# Antibody Fv candidates against a bacterial DUF4258 domain-containing protein

Target (residues unprefixed): MVKIVWSDYIQYRATLRGFDLEQIEEILRFSAEKYYDSATSRLVVVGKHNNDLVLIPYEENPDLIMPVTIHVTTRQQVRFRLKTGRFVIYESYKNDLF

Starting Fv (heavy chain H: and light chain L:, each numbered sequentially): VH: QVQLQQSGPELVRPGASVKMSCKASGYIFTFGNMHWVKQRPGQALEWIGMIDPRKGEETLNQKFRGKATLNVDKSSNTAYMQLSSLTSEDSAVYYCARLDGEETYWGQGTTLTVSS VL: DIQMTQSPASLSASVGETVTITCRASENIGDSLTWYQQKQGKSPQLLVYNANNLAEGVPSRFSGSGSGTQFSLKINSLQPEDFGGYFCQHSLIAPFTFGGGTKLEVK

A model of the two together, with the target as the first chain:
Amino acid sequence: MVKIVWSDYIQYRATLRGFDLEQIEEILRFSAEKYYDSATSRLVVVGKHNNDLVLIPYEENPDLIMPVTIHVTTRQQVRFRLKTGRFVIYESYKNDLF
Amino acid sequence: QVQLQQSGPELVRPGASVKMSCKASGYIFTFGNMHWVKQRPGQALEWIGMIDPRKGEETLNQKFRGKATLNVDKSSNTAYMQLSSLTSEDSAVYYCARLDGEETYWGQGTTLTVSS
Amino acid sequence: DIQMTQSPASLSASVGETVTITCRASENIGDSLTWYQQKQGKSPQLLVYNANNLAEGVPSRFSGSGSGTQFSLKINSLQPEDFGGYFCQHSLIAPFTFGGGTKLEVK
């Protein structure tokens, strides 16, 4: 099981915005909806936190997932970012295919 | 208490190059692109470009291609910008910044004066 | 490249007045717009991100609105500390260009 690194920063941001770290972990591990965000050069994963759609920027390597923060988003906003090319579907964008 | 500490003011001659630095602290350096921004006296901000500190990959505004080069040193949490072939048009304050929505932080600026 | 047109370039107002500053994007940018305040001789500071989200610590008299190509920053009941520079910037697709700025001066 890939290790999640919970920085003090992400824990602070989750508390500030009222997000449950257990639900964040579930999204990070199991959501199939992943993109590359060309504006931030970050991977992002999308999932449900209670009744909200949330977007979680993260970094990864083969051993670790490192979430950065979490934001509420909408289906409309995700679709717009895909349409404009800001979000790119995460299929083979990782350089770890070596 | 994120801090971006920039190198000190530079006074250089036309045609020279200069390299300025931006040392980050208070966050994980690889968690955001480092942006560079130019502001001439009394003028608007201009986006120069950004660098992905994980890969060392730069994205430049076309206007600054051939003028600016961006680098990082992950071991010292420091971003660098080099400006080449300096002219009086390059005299400005240069900022490094993290520009990720709510995670937005600016350095104090580096003043560059190009004088003949 | 997406261009940001900010207006007015300068604005004179008195303490207690309400003012509005606008930015127009040359293309639809959704809600990918940021507002900054810049006091003379200082670095910019975040006011609003994603068009209408107030940054932590920013007084509620500031508000952002708009989407698509038209955006506004409104400052209700101006305080002495609100005079200075204001800039917008889009965050959709590089290059992430800035508006030309607005200088807010005391009348």
């Amino acid at each position: 099981m890939v290790k999640i690194v919970w920085s003090d920063y992400i824990q602070y941001r989750a508390t500030l915005r009222g997000f449950d770290l257990e639900q964040i972990e579930e999204i990070l591990r199991f959501s199939a909806e992943k993109y590359y965000d060309s504006a931030t050069s970050r991977l992002v994963v999308v999932g449900k936190h209670n009744n909200d759609l949330v977007l979680i920027p993260y970094e990864e390597n083969p051993d670790l997932i490192m979430p950065v923060t979490i934001h509420v988003t909408t289906r409309q906003q995700v679709r717009f970012r895909l349409k404009t090319g800001r979000f790119v579907i995460y299929e083979s964008y990782k350089n770890d295919l070596f | 208490q994120v801090q971006l500490q920039q190198s000190g003011p530079e006074l250089v001659r036309p045609g020279a190059s200069v390299k300025m630095s931006c040392k980050a602290s208070g966050y994980i350096f690889t968690f955001g692109n480092m942006h560079w921004v130019k502001q001439r006296p009394g003028q608007a901000l201009e986006w120069i470009g950004m660098i992905d500190p994980r890969k060392g990959e730069e994205t430049l505004n076309q206007k600054f291609r051939g003028k600016a080069t961006l680098n990082v040193d992950k071991s010292s949490n420091t971003a660098y910008m080099q400006l080449s072939s300096l002219t009086s048009e390059d005299s400005a304050v240069y900022y490094c910044a993290r520009l990720d929505g709510e995670e937005t932080y600016w350095g104090q600026g580096t003043t560059l004066t190009v004088s003949s | 490249d997406i261009q940001m047109t900010q207006s007015p370039a300068s604005l004179s107002a008195s303490v207690g007045e309400t003012v509005t500053i606008t930015c127009r994007a040359s293309e639809n940018i959704g809600d990918s717009l940021t507002w900054y305040q810049q006091k003379q001789g200082k670095s910019p500071q975040l006011l609003v991100y994603n068009a209408n989200n107030l940054a932590e610590g920013v007084p509620s008299r500031f508000s952002g609105s708009g989407s698509g190509t038209q955006f506004s920053l409104k400052i209700n009941s101006l305080q002495p500390e609100d005079f200075g520079g204001y800039f917008c910037q889009h965050s959709l697709i590089a290059p992430f260009t800035f508006g030309g700025g607005t200088k807010l001066e005391v009348k």

All structures and effects of sequence changes were inferred from computational predictions, and none was measured.

## CDR-H2 and the light-chain loops

The first candidate swapped R to K at position H:54 in CDR-H2, where arginine grazed the target's E59. We expected this variant to bind on par with the parent sequence. Lysine brushed S41 and E59, probably an even exchange of positive side chains. The swap was not kept.

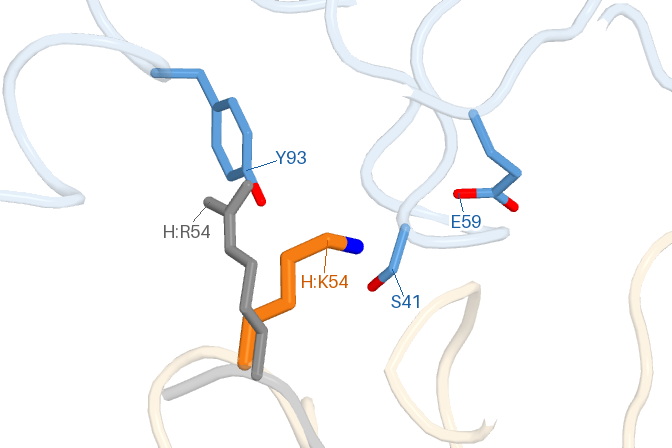
R to K at H:54 near S41, E59 and Y93, with the old binder overlaid on the new pose (old side chain gray, new orange, target residues blue). The close-ups each come from a single predicted structure, whose polar contacts are dashed; some don't hold up in repeat predictions, and the text doesn't count them.

Next came E to V at position L:56 in CDR-L2, whose glutamate lightly touched Y12. The predicted hold on the target was neither tighter nor looser. Valine grazed Y9 instead, apparently trading one marginal contact for another, and glutamate stayed.

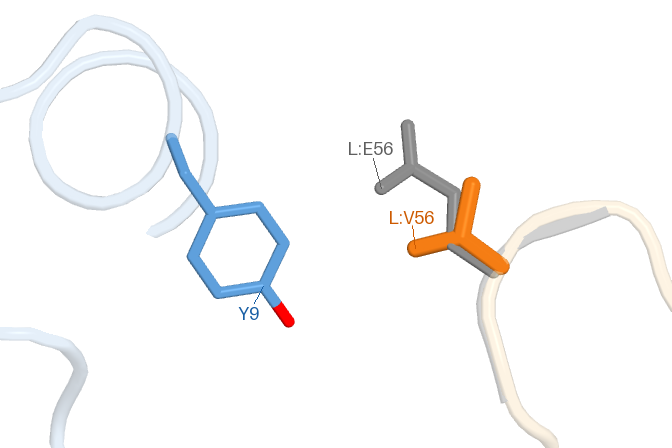
E to V at L:56 near Y9, with the old binder overlaid.

F to I at position L:96 replaced a CDR-L3 ring that rested against A39, in a target loop. This produced weaker predicted binding. Isoleucine made no lasting contact, suggesting it lacked the ring's reach. The parent sequence stood.

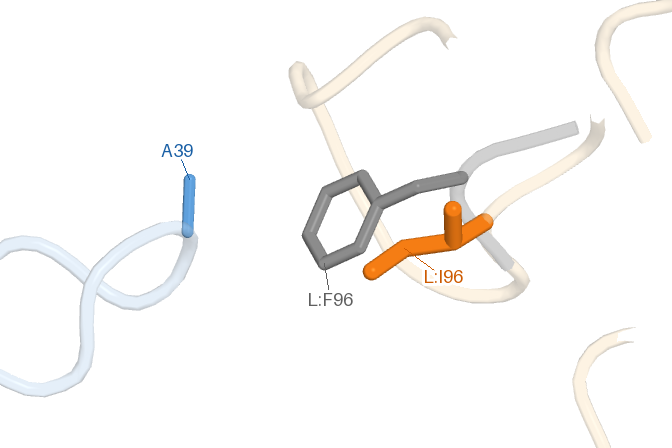
F to I at L:96 beside A39.

## CDR-H3 and its light-chain neighbors

The next candidate swapped G to W at position H:101 in CDR-H3, where glycine had no consistent target contact. We expected stronger binding than the parent sequence's. Tryptophan hydrogen-bonded to D37 and T40 and lay against R42, V44, L55, P57, H71, R81 and F87. Its large ring probably filled unused space, suiting both nonpolar side chains and the flat faces of arginines. Elsewhere, H:E102 gained a hydrogen bond to Y9, and L:E56 one to Y12. This became the parent sequence.

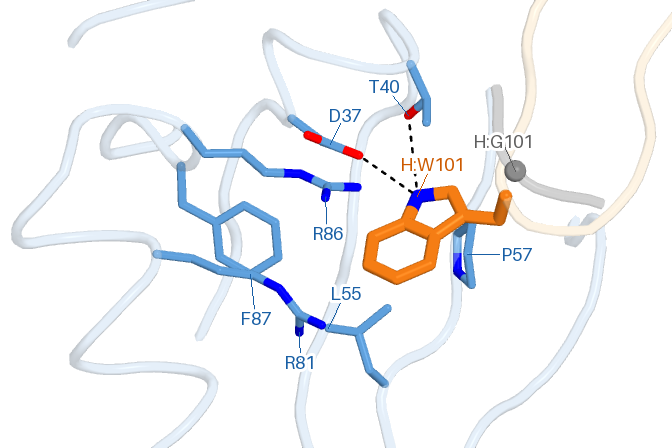
G to W at H:101 among D37, T40, L55, P57, R81, R86 and F87, with the old binder overlaid.

F to Q at position L:96 again replaced the ring against A39. The modelled hold was looser. Glutamine only skimmed A39, and the H:R54–E59 salt bridge and the H:E102–Y9 and L:D31–Q77 hydrogen bonds disappeared. Together with isoleucine, this suggested that alanine's methyl group was best covered by a broad nonpolar face. Phenylalanine stayed.

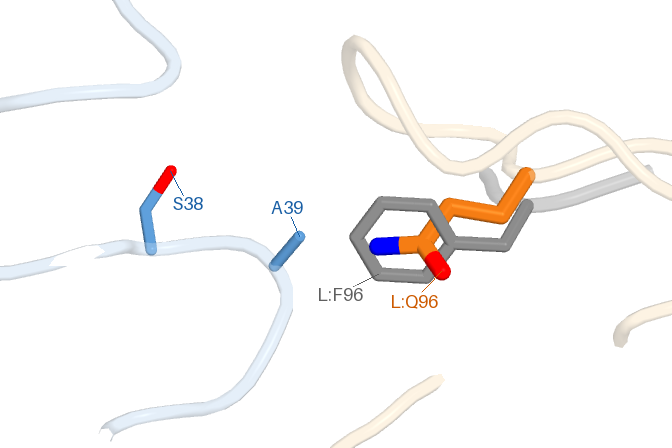
F to Q at L:96 near S38 and A39.

E to F at position L:56 removed a glutamate that now leaned on Y12 and hydrogen-bonded to it. The result was weaker predicted binding. Phenylalanine found no stable partner, and H:E102 lost its bond to Y9. Glutamate may have mattered more here than in the valine candidate, whose parent lacked the Y12 bond. The swap was dropped.

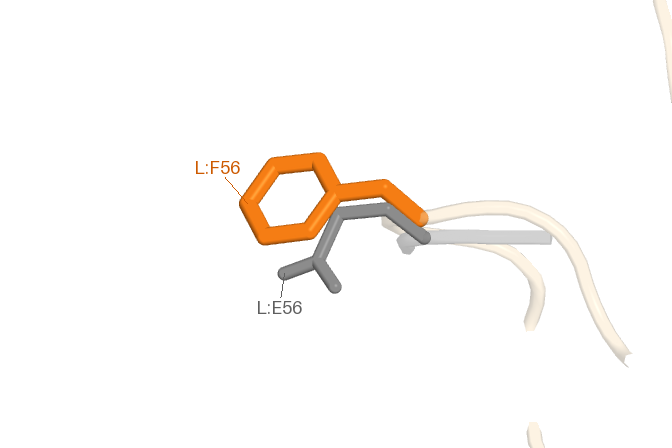
E to F at L:56, with the old binder overlaid and no target residue close enough to draw.

## CDR-H1 and CDR-H3

N to V at position H:33 changed a CDR-H1 asparagine that held S41 through backbone and side-chain hydrogen bonds. For this variant, we expected far weaker binding than the parent sequence's. Valine sat against T40, while H:D100 lost packing with R42, and H:E102 with Y9 and T69. Valine's side chain cannot hydrogen-bond, which likely cost a polar anchor on the target's strand. Asparagine was retained.

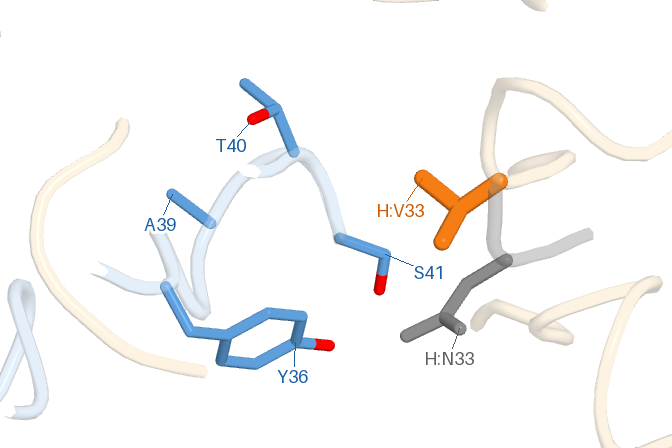
N to V at H:33 near Y36, A39, T40 and S41.

F to H at position H:31 replaced a ring lying across E59, E60 and M66. The computed grip loosened. Histidine hydrogen-bonded to E59 but left E60 and M66, and the H:R54–E59 salt bridge was among the losses elsewhere. The new bond apparently did not repay the lost nonpolar cover over methionine, and the swap was set aside.

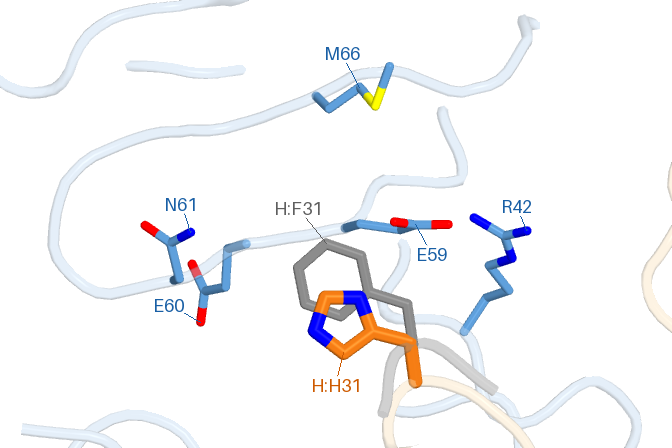
F to H at H:31 near R42, E59, E60, N61 and M66.

E to D at position H:102 shortened a CDR-H3 acid that paired with R13, hydrogen-bonded to Y9 and T69, and touched H71. This produced tighter predicted binding. Aspartate kept the same contacts, so they did not explain the gain; a shorter side chain may give up less freedom on binding. It entered the parent sequence.

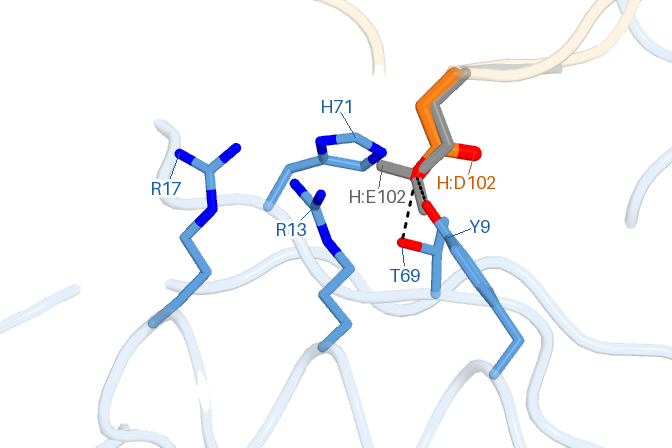
E to D at H:102 among Y9, R13, R17, T69 and H71.

## CDR-H1 and the light-chain surface

L to T at position L:54 altered a CDR-L2 residue with no regular target contact. We expected binding to match the parent sequence's. Threonine made no contact either, which probably explained the indifference. Leucine remained.

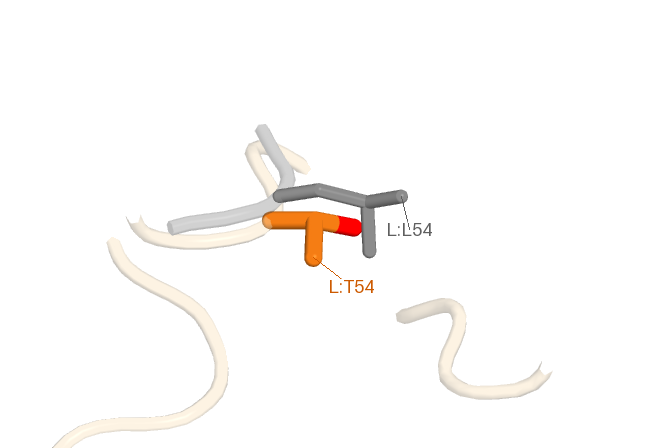
L to T at L:54, with no target residue close enough to draw.

G to S at position H:32 added a side chain where CDR-H1 just reached S41. The predicted hold was much looser. Serine grazed R42, H:W101 lost contact with D37 and R86, and H:K55 with the target's L97. The loop may have needed glycine's small size or backbone freedom to seat its neighbors. Glycine stayed.

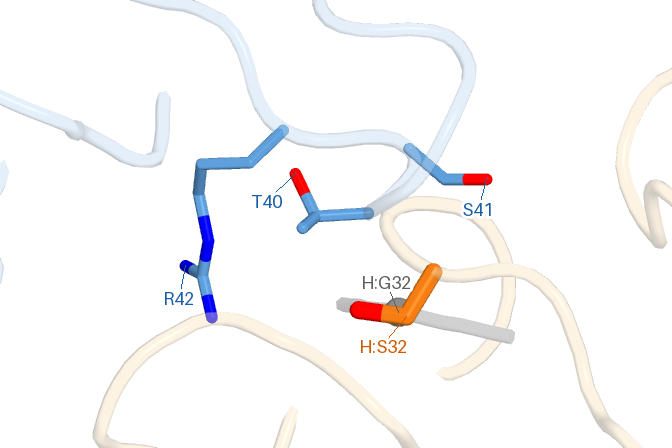
G to S at H:32 near T40, S41 and R42.

L to F at position L:92 enlarged a CDR-L3 residue nestled against F80, T84 and R86. This gave weaker modelled binding. Phenylalanine reached the same partners, but H:W101 lost its T40 hydrogen bond and L55 contact. The extra bulk may have shifted the fit without adding anything, and the swap was dropped.

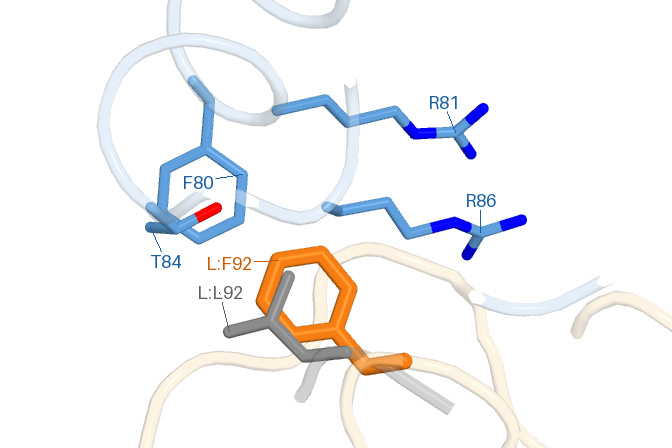
L to F at L:92 among F80, R81, T84 and R86.

N to L at position L:50 replaced a CDR-L2 asparagine in faint contact with H71. We expected this variant to bind more strongly than the parent sequence. Leucine settled against H71, plausibly giving its ring a better nonpolar partner. H:N33 gained a hydrogen bond to the A39 backbone and L:L92 a backbone bond to R86, although H:W101 let go of T40. The swap was carried forward.

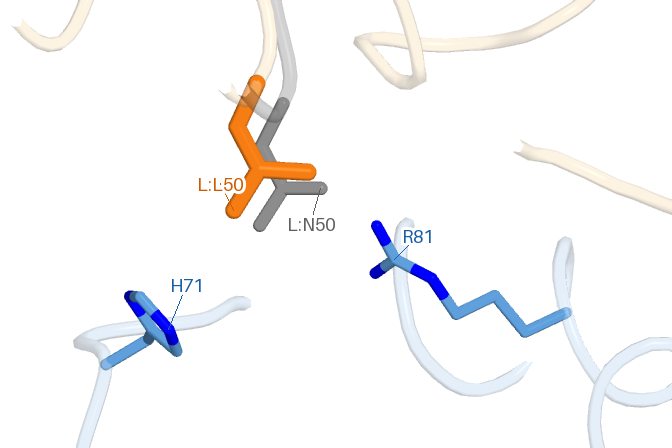
N to L at L:50 beside H71 and R81.

I to N at position L:29 changed a CDR-L1 residue at the fringe of F80. The computed hold was about the same. Asparagine stayed equally peripheral, while L:I93 gained contact with G85 and L:L92 lost its bond to R86, changes that may have offset each other. The parent sequence stood.

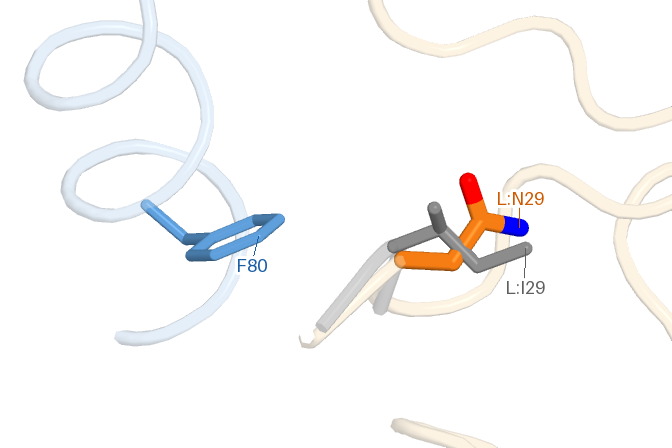
I to N at L:29 near F80.

F to W at position H:31 enlarged the ring covering E59 and M66. Predicted binding was essentially unaltered. Tryptophan covered the same residues, suggesting, alongside histidine, that a largely nonpolar ring mattered more than added size. Phenylalanine was kept.

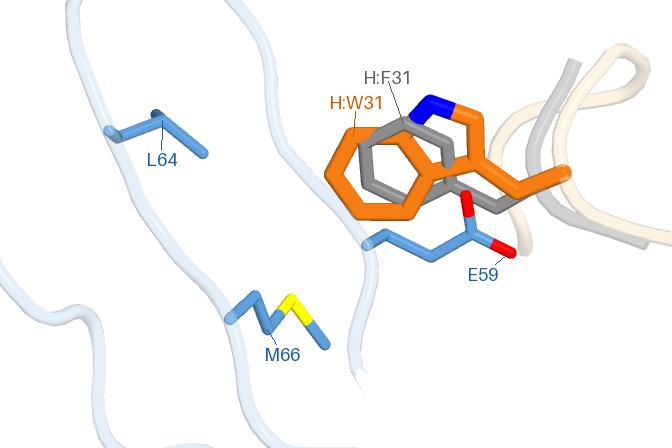
F to W at H:31 near E59, L64 and M66.

## Charged residues in CDR-H2 and CDR-H3

R to Y at position H:54 replaced an arginine that by now formed a salt bridge with E59. We expected much weaker binding than the parent sequence's. Tyrosine made no sustained contact, H:D102 lost packing with Y9, and L:Y49 moved its hydrogen bond from R13 to R17. Since lysine had been tolerated, positive charge was probably what this position needed. The swap was discarded.

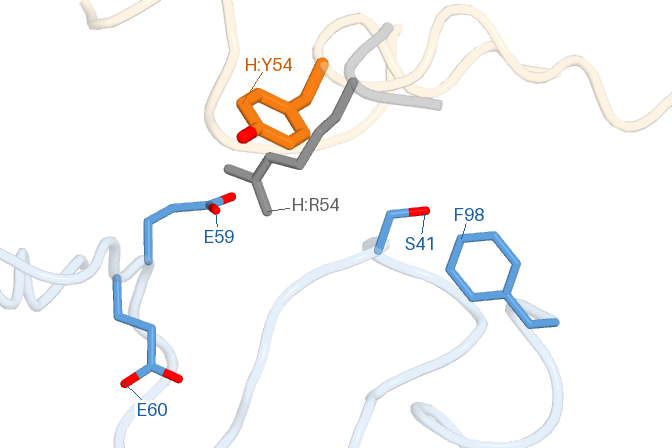
R to Y at H:54 near S41, E59, E60 and F98.

D to L at position H:100 removed a CDR-H3 acid paired with R42. The modelled hold was far looser. Leucine lay against T40 and R42, while H:W101 lost its D37 bond and R81 contact. Packing apparently could not replace the salt bridge, perhaps especially with the positive H:R98 close to R42 in the starting design. Aspartate stayed.

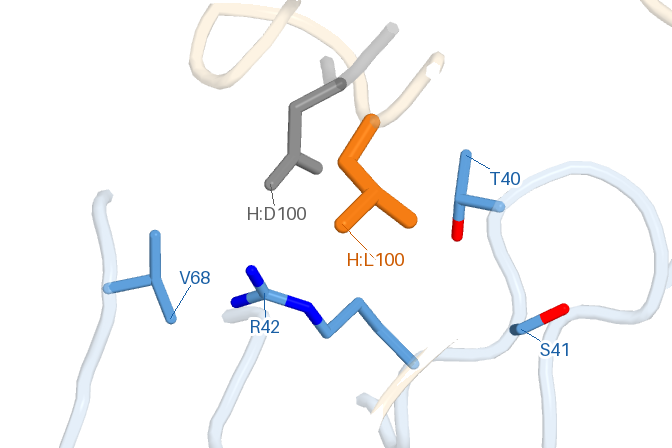
D to L at H:100 near T40, S41, R42 and V68.

One candidate combined R to K at position H:54 with E to L at position H:103. The arginine had paired with E59, and the CDR-H3 glutamate had rested on Y9. Together the swaps produced tighter predicted binding. Lysine kept the salt bridge and added a hydrogen bond to the S41 backbone, while leucine covered Y9 and T69, plausibly suiting their ring and methyl group. H:M50 gained contact with A39, though H:W101 lost D37, P57 and F87. Lysine alone had been neutral in an earlier parent and leucine was never tried alone, so neither could take sole credit. Both were carried forward.

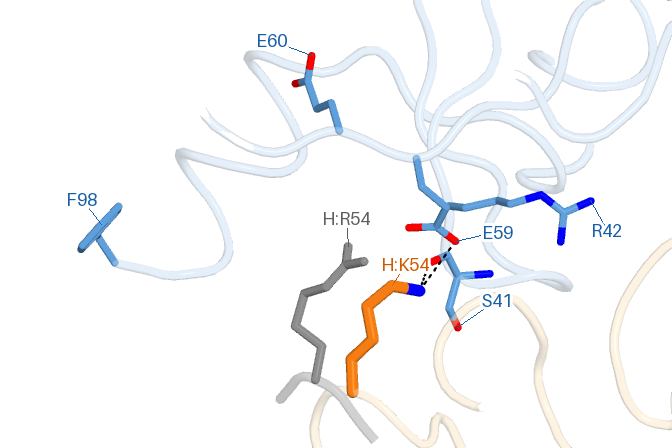
R to K at H:54 near S41, R42, E59, E60 and F98.

## The interface as a whole

That candidate was the best overall, carrying H:K54, H:W101, H:D102, H:L103 and L:L50. Its interface was confidently modelled, and its predicted binding was far stronger than the starting design's.

Final Fv: VH: QVQLQQSGPELVRPGASVKMSCKASGYIFTFGNMHWVKQRPGQALEWIGMIDPKKGEETLNQKFRGKATLNVDKSSNTAYMQLSSLTSEDSAVYYCARLDWDLTYWGQGTTLTVSS VL: DIQMTQSPASLSASVGETVTITCRASENIGDSLTWYQQKQGKSPQLLVYLANNLAEGVPSRFSGSGSGTQFSLKINSLQPEDFGGYFCQHSLIAPFTFGGGTKLEVK

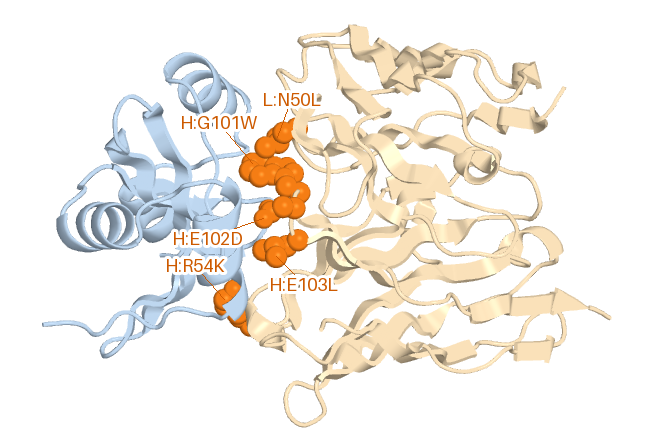
The final complex, with the target pale blue, the binder pale orange and side chains that differ from the start as orange spheres.

The predictions favored a CDR-H3 with a large aromatic at H:101, against L55, H71, R81 and R86, flanked by acids. Aspartate at H:100 paired with R42, and aspartate was preferred to glutamate at H:102, facing R13, Y9, T69 and H71. Leucine at H:103 was supported only together with lysine at H:54.

Around S41, E59 and M66, they favored a largely nonpolar ring at H:31, glycine at H:32, hydrogen-bonding asparagine at H:33 and a positive charge at H:54. In the light chain, they favored phenylalanine at L:96 over A39, leucine at L:92 against F80 and T84, and leucine at L:50, although its H71 contact was not evident in the final model. Glutamate at L:56 was worth keeping once it engaged Y12, while L:29 and L:54 tolerated the polar swaps tried.

The predictions argued against trading salt bridges or hydrogen bonds for hydrophobic bulk, enlarging H:32 or L:92, and putting smaller or more polar side chains in place of the rings at H:31 and L:96.